The target is an HPt domain-containing protein from Eubacteriales.

Target sequence: MSRITDELSKYGCDMNTTLERFLGDEDFYEKCLIEMLGDSSFRELGEALEQKNVKAAFESAHTLKGLAANMGLDSMLDIVVELVEPLRNGMIDGLSPTYERLIAEKKTYDNIVNG

Starting nanobody, numbered sequentially along the chain: ELQLVESGGGLVQAGGSLTVSCAASGFIDSIDIMGWSRQAPGKERELVAAIFFSDILHYADTVKGRFTISRDNAKNTLYLQMNSLKPEDTAMYYCAARVLRDRAGRLIPVLYWGQGTQVTVSG

Co-folded model of the target and the binder:
């Protein structure tokens, strides 16, 4: 088990199930993870929340939900769902604290990858 | 629901080249990973090459520089171009695809495999 996979498992991710979806290959998964953690939707979501642009915020949050689920980042997925549901209903006020939690969680995963 | 059909296998001499193909049909709208694995007699199946939809490419160390994975999205076909073939490349080559969502749109990733195509490298 690679360092990154081991650290993700210790952080609570179900890496056995996740790696099966990446053809059982840790190196392939890690390449995908690095690319997905660099996705512009993390920044774009923050910008949309500042601008009170509900449509753009929802689109970015929905992208991040798929990303977190695809990569098996369960703690990130939980936070993103807290953003997606209000935004789906057109509610954008008061989401900045949740966005800050998302960015802090992203930084945790960034640190695991960069280690 | 997703069907993968490999073709293009055969007998080739060492140093030769061969291209294998994998045609995907059925529920293809949510495929986000495609790849090739191989299994030689008495060995475990191993990943050869894979492609993620954003064009992230991955190759096993044993094939880097000799094999090229590519896909034709219009034909929903995955290719593996194999150059400088060695007897050690002799194996059954399997196509794999991951479907990210089911027909109901639920995020339940499923990995599908083809039945395989035999590549035999003599010499």
């Amino acid at each position: 088990m690679s360092r990154i996979t081991d650290e993700l498992s210790k952080y609570g991710c179900d890496m056995n199930t996740t790696l099966e979806r990446f053809l059982g290959d840790e190196d392939f998964y890690e390449k995908c993870l690095i690319e997905m953690l660099g996705d512009s939707s993390f920044r774009e979501l923050g910008e949309a929340l500042e601008q009170k642009n509900v449509k753009a915020a929802f689109e970015s949050a929905h992208t991040l939900k798929g990303l977190a689920a695809n990569m098996g980042l369960d703690s990130m997925l939980d936070i993103v769902v807290e953003l997606v549901e209000p935004l789906r209903n057109g509610m954008i006020d008061g989401l900045s604290p949740t966005y800050e939690r998302l960015i802090a969680e992203k930084k945790t995963y960034d640190n695991i990858v960069n280690g | 629901e997703l069907q993968l059909v490999e073709s293009g296998g055969g007998l080739v001499q060492a140093g030769g080249s061969l291209t294998v193909s994998c045609a995907a049909s059925g529920f293809i709208d949510s495929i986000d990973i495609m790849g090739w694995s191989r299994q030689a007699p008495g060995k475990e199946r191993e990943l050869v090459a894979a492609i993620f939809f954003s064009d992230i490419l991955h190759y096993a160390d044993t094939v880097k520089g000799r094999f090229t994975i590519s896909r034709d999205n219009a034909k929903n076909t995955l290719y593996l171009q194999m150059n400088s073939l060695k007897p050690e490349d002799t194996a059954m080559y399997y196509c794999a695809a991951r479907v990210l969502r089911d027909r109901a749109g639920r995020l339940i990733p499923v990995l599908y495999w083809g039945q395989g195509t035999q590549v035999t490298v003599s010499g």

All structures and outcomes below are computed predictions, and none has been checked by experiment.

## Candidate 1: Asp32Thr/Leu57Ile

Asp32Thr/Leu57Ile ranks worse than the starting design. Originally, Asp32 in CDR1 grazes the target's Asn70, and Leu57 in CDR2 makes a backbone hydrogen bond to the target's Lys31. The variant cannot be placed reliably, so its contacts offer no explanation.

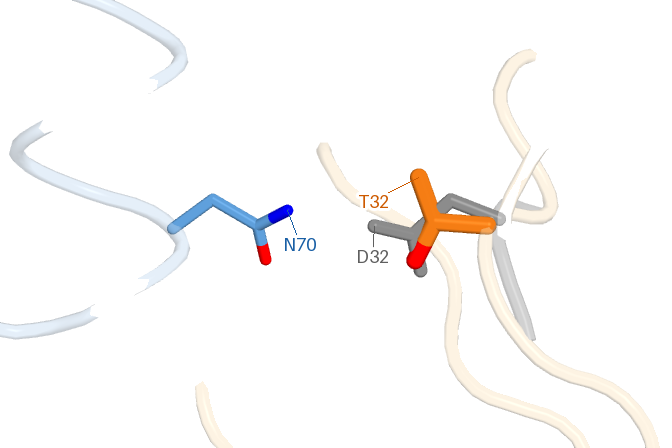
Asp32Thr overlaid on the earlier pose near target Asn70, with the old side chain gray, the new one orange and target residues blue. Each close-up shows one of several predicted models, with close polar atoms joined by dashes; some don't hold up in repeat predictions, and the text doesn't count them.

## Candidate 2: Ala50Pro/Leu100Ile

Predicted binding is reduced with Ala50Pro/Leu100Ile. Before the edits, Ala50 in CDR2 rests against target Phe28, and Leu100 in CDR3 against target Asn70. No dependable pose emerges afterward. Proline may distort the binder's strand, but the two effects cannot be separated.

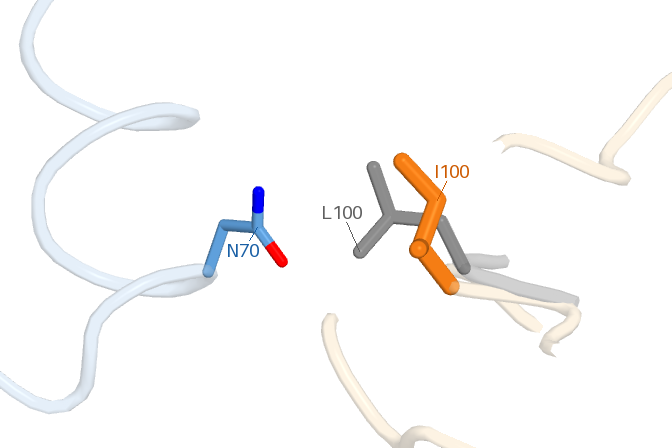
Leu100Ile overlaid on the earlier pose, beside target Asn70.

## Candidate 3: Arg98Thr

Arg98Thr ranks far better and becomes the best design so far. In CDR3, Arg98 contacts target Arg21 and Phe22 and hydrogen-bonds to Asn70, but it also holds a positive charge close to that of Arg21. Small, neutral threonine keeps only the Arg21 contact, while binder Phe52 gains target Phe22 and Met71 and loses Met36. Relief of charge repulsion, perhaps also of crowding, is the likely benefit.

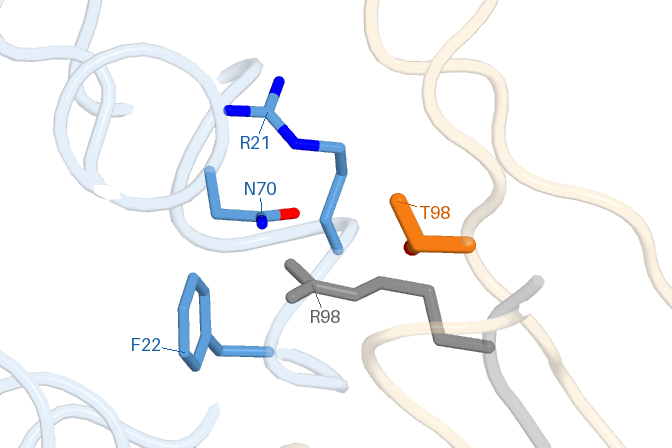
Arg98Thr with target Arg21, Phe22 and Asn70.

## Candidate 4: Ile33Trp/Ile51Leu

Ile33Trp/Ile51Leu is expected to hurt. Ile33 in CDR1 lies against target Arg21, Phe22 and Phe28, whereas tryptophan meets Asn70 in a shifted pose. In CDR2, position 51 loses its faint contact with target Phe28. The indole ring may be too bulky for the space that isoleucine fills.

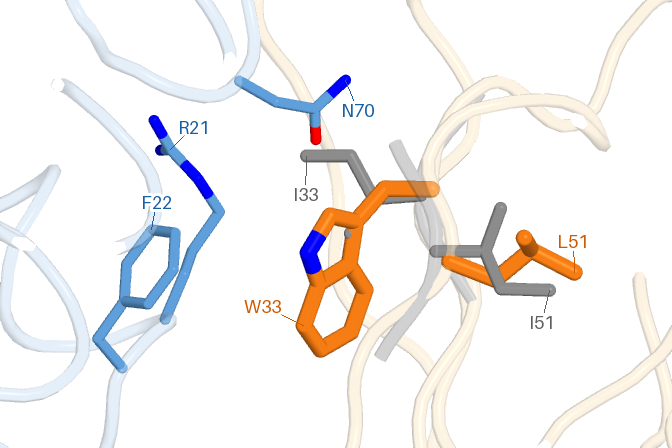
Ile33Trp/Ile51Leu with target Arg21, Phe22 and Asn70, the old binder overlaid on the new pose.

## Candidate 5: Ile33Val/Leu111Trp

Predicted affinity is lower for Ile33Val/Leu111Trp. The shorter Val33 keeps target Phe28 but loses Arg21 and Phe22. In CDR3, Leu111 lies along target Glu20 and Arg21; tryptophan instead reaches Phe28 and hydrogen-bonds to the Arg21 backbone. The binder moves and its Asp32 loses a hydrogen bond to target Asn70, so the new contacts apparently fail to compensate.

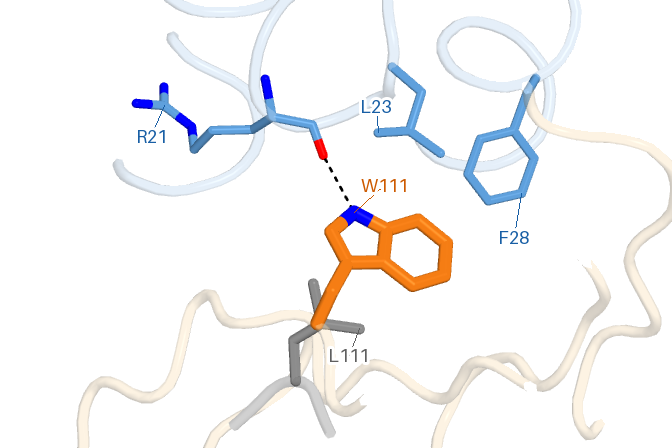
Leu111Trp with target Arg21, Leu23 and Phe28, the old binder overlaid on the new pose.

## Candidate 6: Ile33Val/Ile56Val

Ile33Val/Ile56Val is predicted to bind far worse. Ile56 in CDR2 covers target Lys31, Cys32 and Glu35, but Val56 makes no lasting contact. As the pose changes, binder Val33 ends up against target Leu23. Each edit removes just one carbon, suggesting that reach matters at one or both positions.

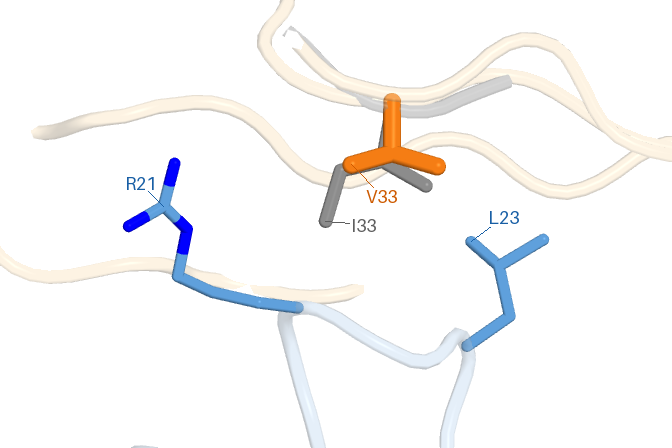
Ile33Val with target Arg21 and Leu23, the old binder overlaid on the new pose.

## Candidate 7: Gly35Val/Pro109Thr

With Gly35Val/Pro109Thr, the design ranks worse. Valine in CDR1 firms up a marginal contact with target Leu23. In CDR3, Pro109 touches target Arg21 and Ala69; threonine adds a hydrogen bond to Arg21 but lets go of Ala69. Binder Leu107 also loses target Lys65 and Ala69, so proline's rigidity may help position this loop.

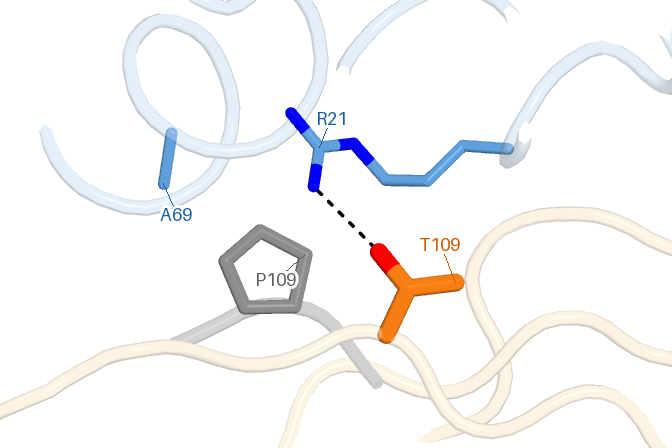
Pro109Thr with target Arg21 and Ala69.

## Candidate 8: Phe53His/His58Ala

Phe53His/His58Ala greatly reduces predicted binding. Both edits are in CDR2, where position 53 loses target Leu67. His58 hydrogen-bonds to target Asp25 and Lys31 and sits against Asp27 and Phe28; alanine retains only Phe28, and the binder shifts. Losing these polar anchors is a plausible cause.

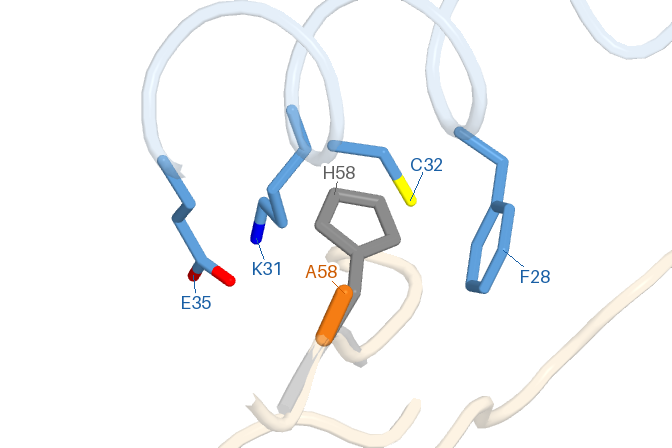
His58Ala with target Phe28, Lys31, Cys32 and Glu35, the old binder overlaid on the new pose.

## Candidate 9: Asp32Thr/Ile108Thr

Predicted affinity is higher for Asp32Thr/Ile108Thr, and both edits join Arg98Thr in the best design so far. Thr32 preserves aspartate's hydrogen bond and contact with target Asn70, without the charge. Position 108 in CDR3 has no stable contact before or after. Framework Leu47 gains target Phe28 and binder Leu100 loses target Ala69, which hardly explains the improvement. Asp32Thr also appears in the worse-ranking first candidate, so the partner edit or the background probably matters.

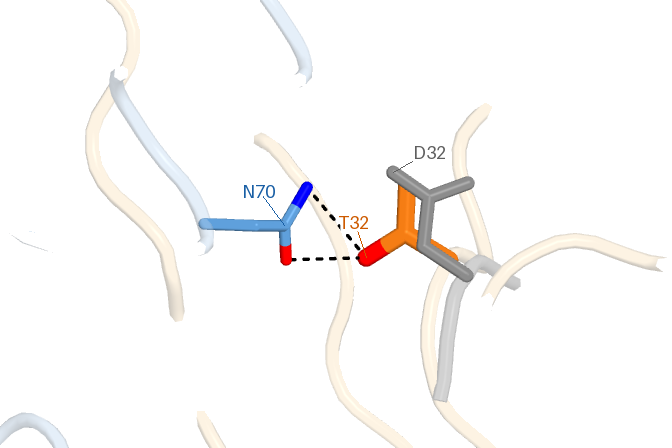
Asp32Thr beside target Asn70.

## Candidate 10: Ile56Val/Thr98Leu

Ile56Val/Thr98Leu ranks far worse. Val56 keeps target Lys31 and Glu35 but loses Cys32, while Leu98 touches target Arg21 as threonine does. Binder Ile33 loses Arg21, and binder Phe52 loses target Phe22 and Leu67. A shorter side chain at 56 or a larger one at 98 may disturb the neighbouring fit.

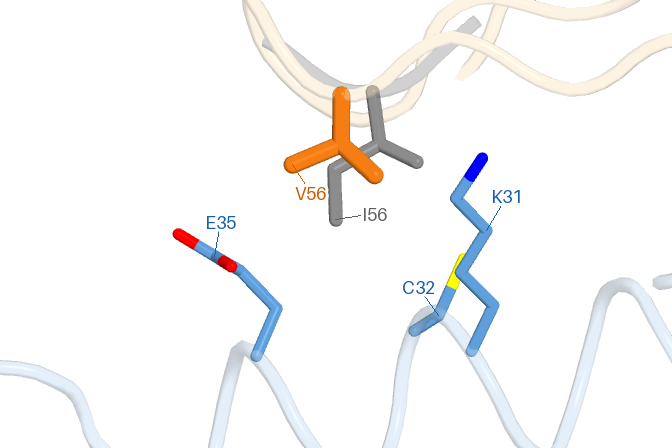
Ile56Val with target Lys31, Cys32 and Glu35.

## Candidate 11: His58Lys/Leu100Lys

His58Lys/Leu100Lys is expected to hurt greatly. Position 58 keeps target Phe28 but trades Asp27 for a salt bridge with Asp25. Position 100, previously resting on target Gly66, now only brushes Gly66 and Asn70. Binder Asp102 also gains a salt bridge, with target Lys65. These charge pairs apparently cannot offset the lost packing, including that of binder Leu47 and Phe52 against target Phe28 and Leu67, respectively.

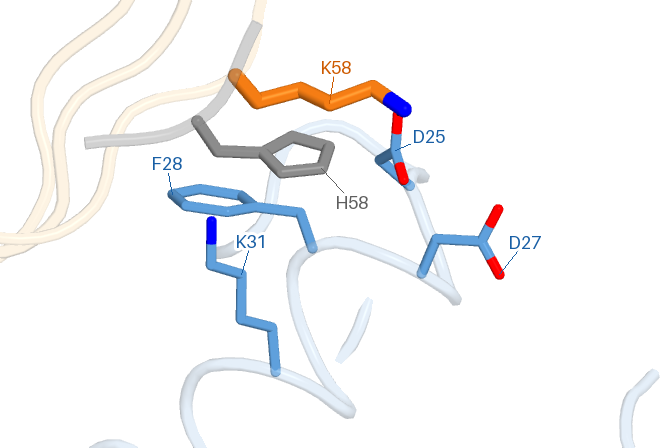
His58Lys with target Asp25, Asp27, Phe28 and Lys31.

## Candidate 12: Ile51Val/Arg106Lys

Predicted binding is essentially unchanged by Ile51Val/Arg106Lys, and neither edit is kept. Either side chain at 51 only skims target Phe28. Arg106 in CDR3 contacts target Leu77 and forms a salt bridge with Asp78. Lysine holds neither, which suggests that these contacts contribute little.

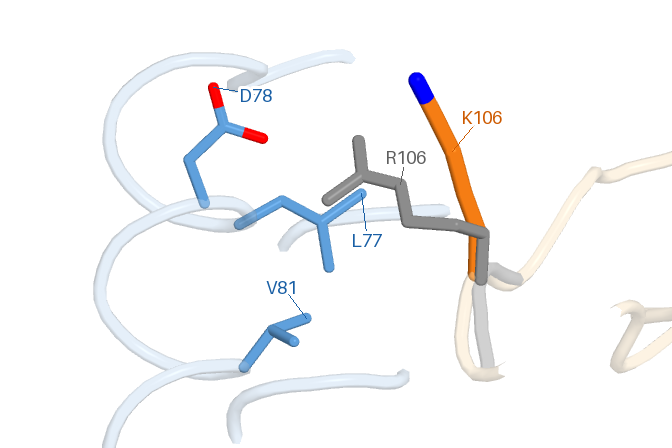
Arg106Lys with target Leu77, Asp78 and Val81.

## Candidate 13: Phe53Gly/Asp102Ile

Phe53Gly/Asp102Ile improves predicted binding, and both edits are carried forward. Glycine gives up the ring's contact with target Leu67, and neither residue at 102 in CDR3 steadily engages the target. Binder Ile56 loses target Cys32, and binder Gly105 loses a backbone hydrogen bond to target Lys65. The contacts do not explain the gain, and neither edit can be credited alone.

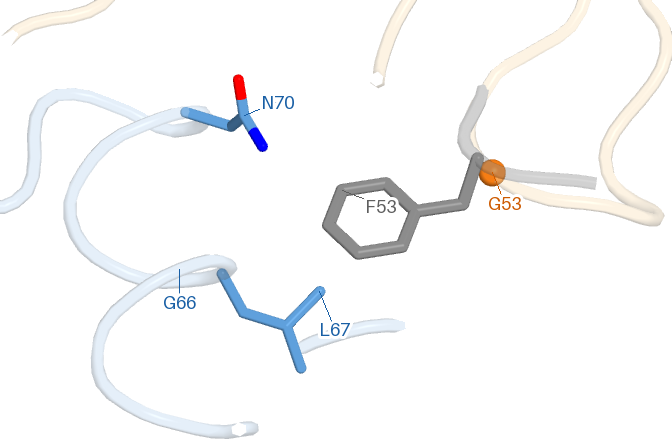
Phe53Gly with target Gly66, Leu67 and Asn70.

## Candidate 14: Ile51Val/His58Leu

Predicted affinity is much lower with Ile51Val/His58Leu. Leucine meets target Phe28, Lys31 and Cys32 but cannot make histidine's hydrogen bond to Asp25. The pose changes, and binder position 51 loses its light contact with Phe28. Since Ile51Val is tolerated in candidate 12, replacing histidine is the likelier cause.

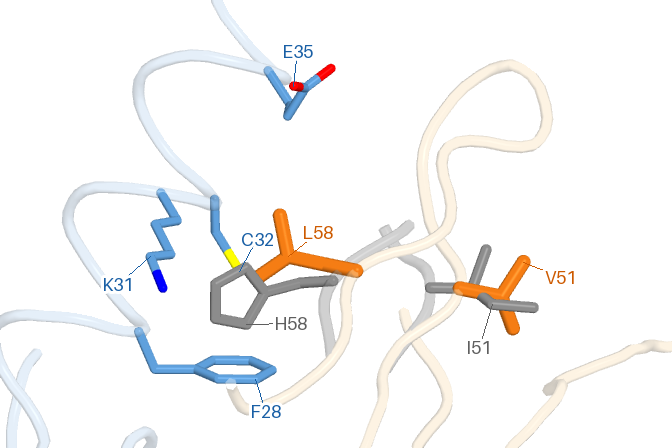
Ile51Val/His58Leu with target Phe28, Lys31, Cys32 and Glu35, the old binder overlaid on the new pose.

## Candidate 15: Ile56Asp/Thr98Leu

The Ile56Asp/Thr98Leu variant is predicted to bind far worse. Beforehand, Ile56 contacts target Lys31 and Glu35, and Thr98 contacts target Arg21; afterward, the pose is too uncertain to read. Aspartate could repel Glu35, although Thr98Leu is also shared with the poorly ranked candidate 10.

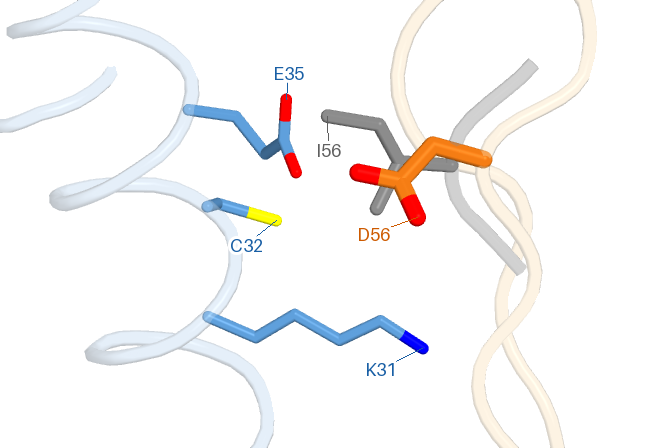
Ile56Asp overlaid on the earlier pose, with target Lys31, Cys32 and Glu35.

## Candidate 16: Leu57Phe/Thr98Ile

Leu57Phe/Thr98Ile ranks much worse. Position 57 keeps its backbone hydrogen bond to target Lys31, and position 98 still touches target Arg21. However, binder Thr32, Ile33 and Leu111 lose packing against target Asn70, Arg21 and Glu20, respectively. Like leucine, isoleucine may be too large at 98, though neither is tested alone.

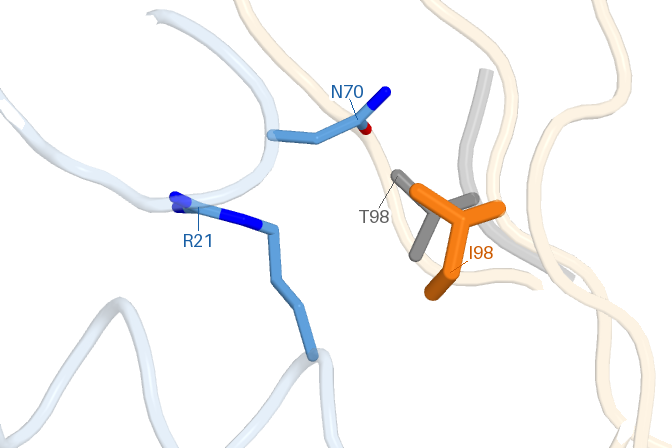
Thr98Ile with target Arg21 and Asn70.

## Candidate 17: Phe52Ile/Ile56Val

Predicted binding is sharply reduced by Phe52Ile/Ile56Val. Phe52 in CDR2 spans target Phe22, Phe28, Cys32, Leu67, Asn70 and Met71, while isoleucine reaches only Cys32 and Leu67. Val56 keeps target Glu35 but loses Lys31, and the binder moves. This largely hydrophobic patch probably suits a broad aromatic ring, though Ile56Val may share the blame.

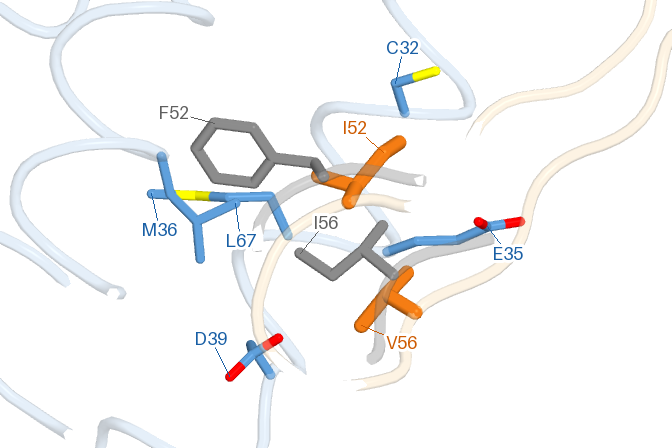
Phe52Ile/Ile56Val with target Cys32, Glu35, Met36, Asp39 and Leu67, the old binder overlaid on the new pose.

## What the predictions favor

Candidate 13 is the best design overall. It carries Asp32Thr/Phe53Gly/Arg98Thr/Asp102Ile/Ile108Thr, ranks far better than the start and has a confidently predicted interface.

Final sequence: ELQLVESGGGLVQAGGSLTVSCAASGFIDSITIMGWSRQAPGKERELVAAIFGSDILHYADTVKGRFTISRDNAKNTLYLQMNSLKPEDTAMYYCAATVLRIRAGRLTPVLYWGQGTQVTVSG

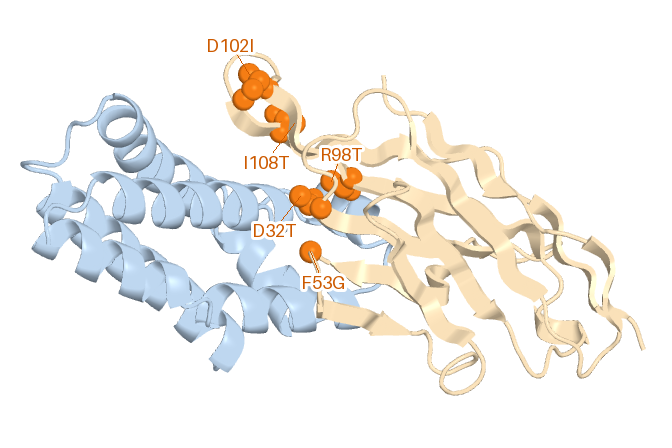
The final complex, with the target pale blue, the binder pale orange and side chains that differ from the start as orange spheres.

The predictions favor a hydrophobic centre: aromatic Phe52 against the target's Phe22, Phe28, Leu67 and Met71, supported by binder Ile33, Leu47 and Ala50 around Phe28. Beside it, they favor Ile56 along target Lys31 and Glu35, and Pro109 against target Arg21 and Ala69. Binder His58 and Thr32 supply hydrogen bonds to target Asp25 and Asn70, respectively. The clearest preference, and the only one isolated by a single edit, is for small, neutral threonine over arginine at 98, next to target Arg21.

The predictions argue against positive charge or added bulk at 98, resizing Ile33, shortening or charging Ile56, and replacing Phe52 or His58, though most of this evidence comes from paired edits. Preserving the central packing appears to matter more than adding a salt bridge or hydrogen bond.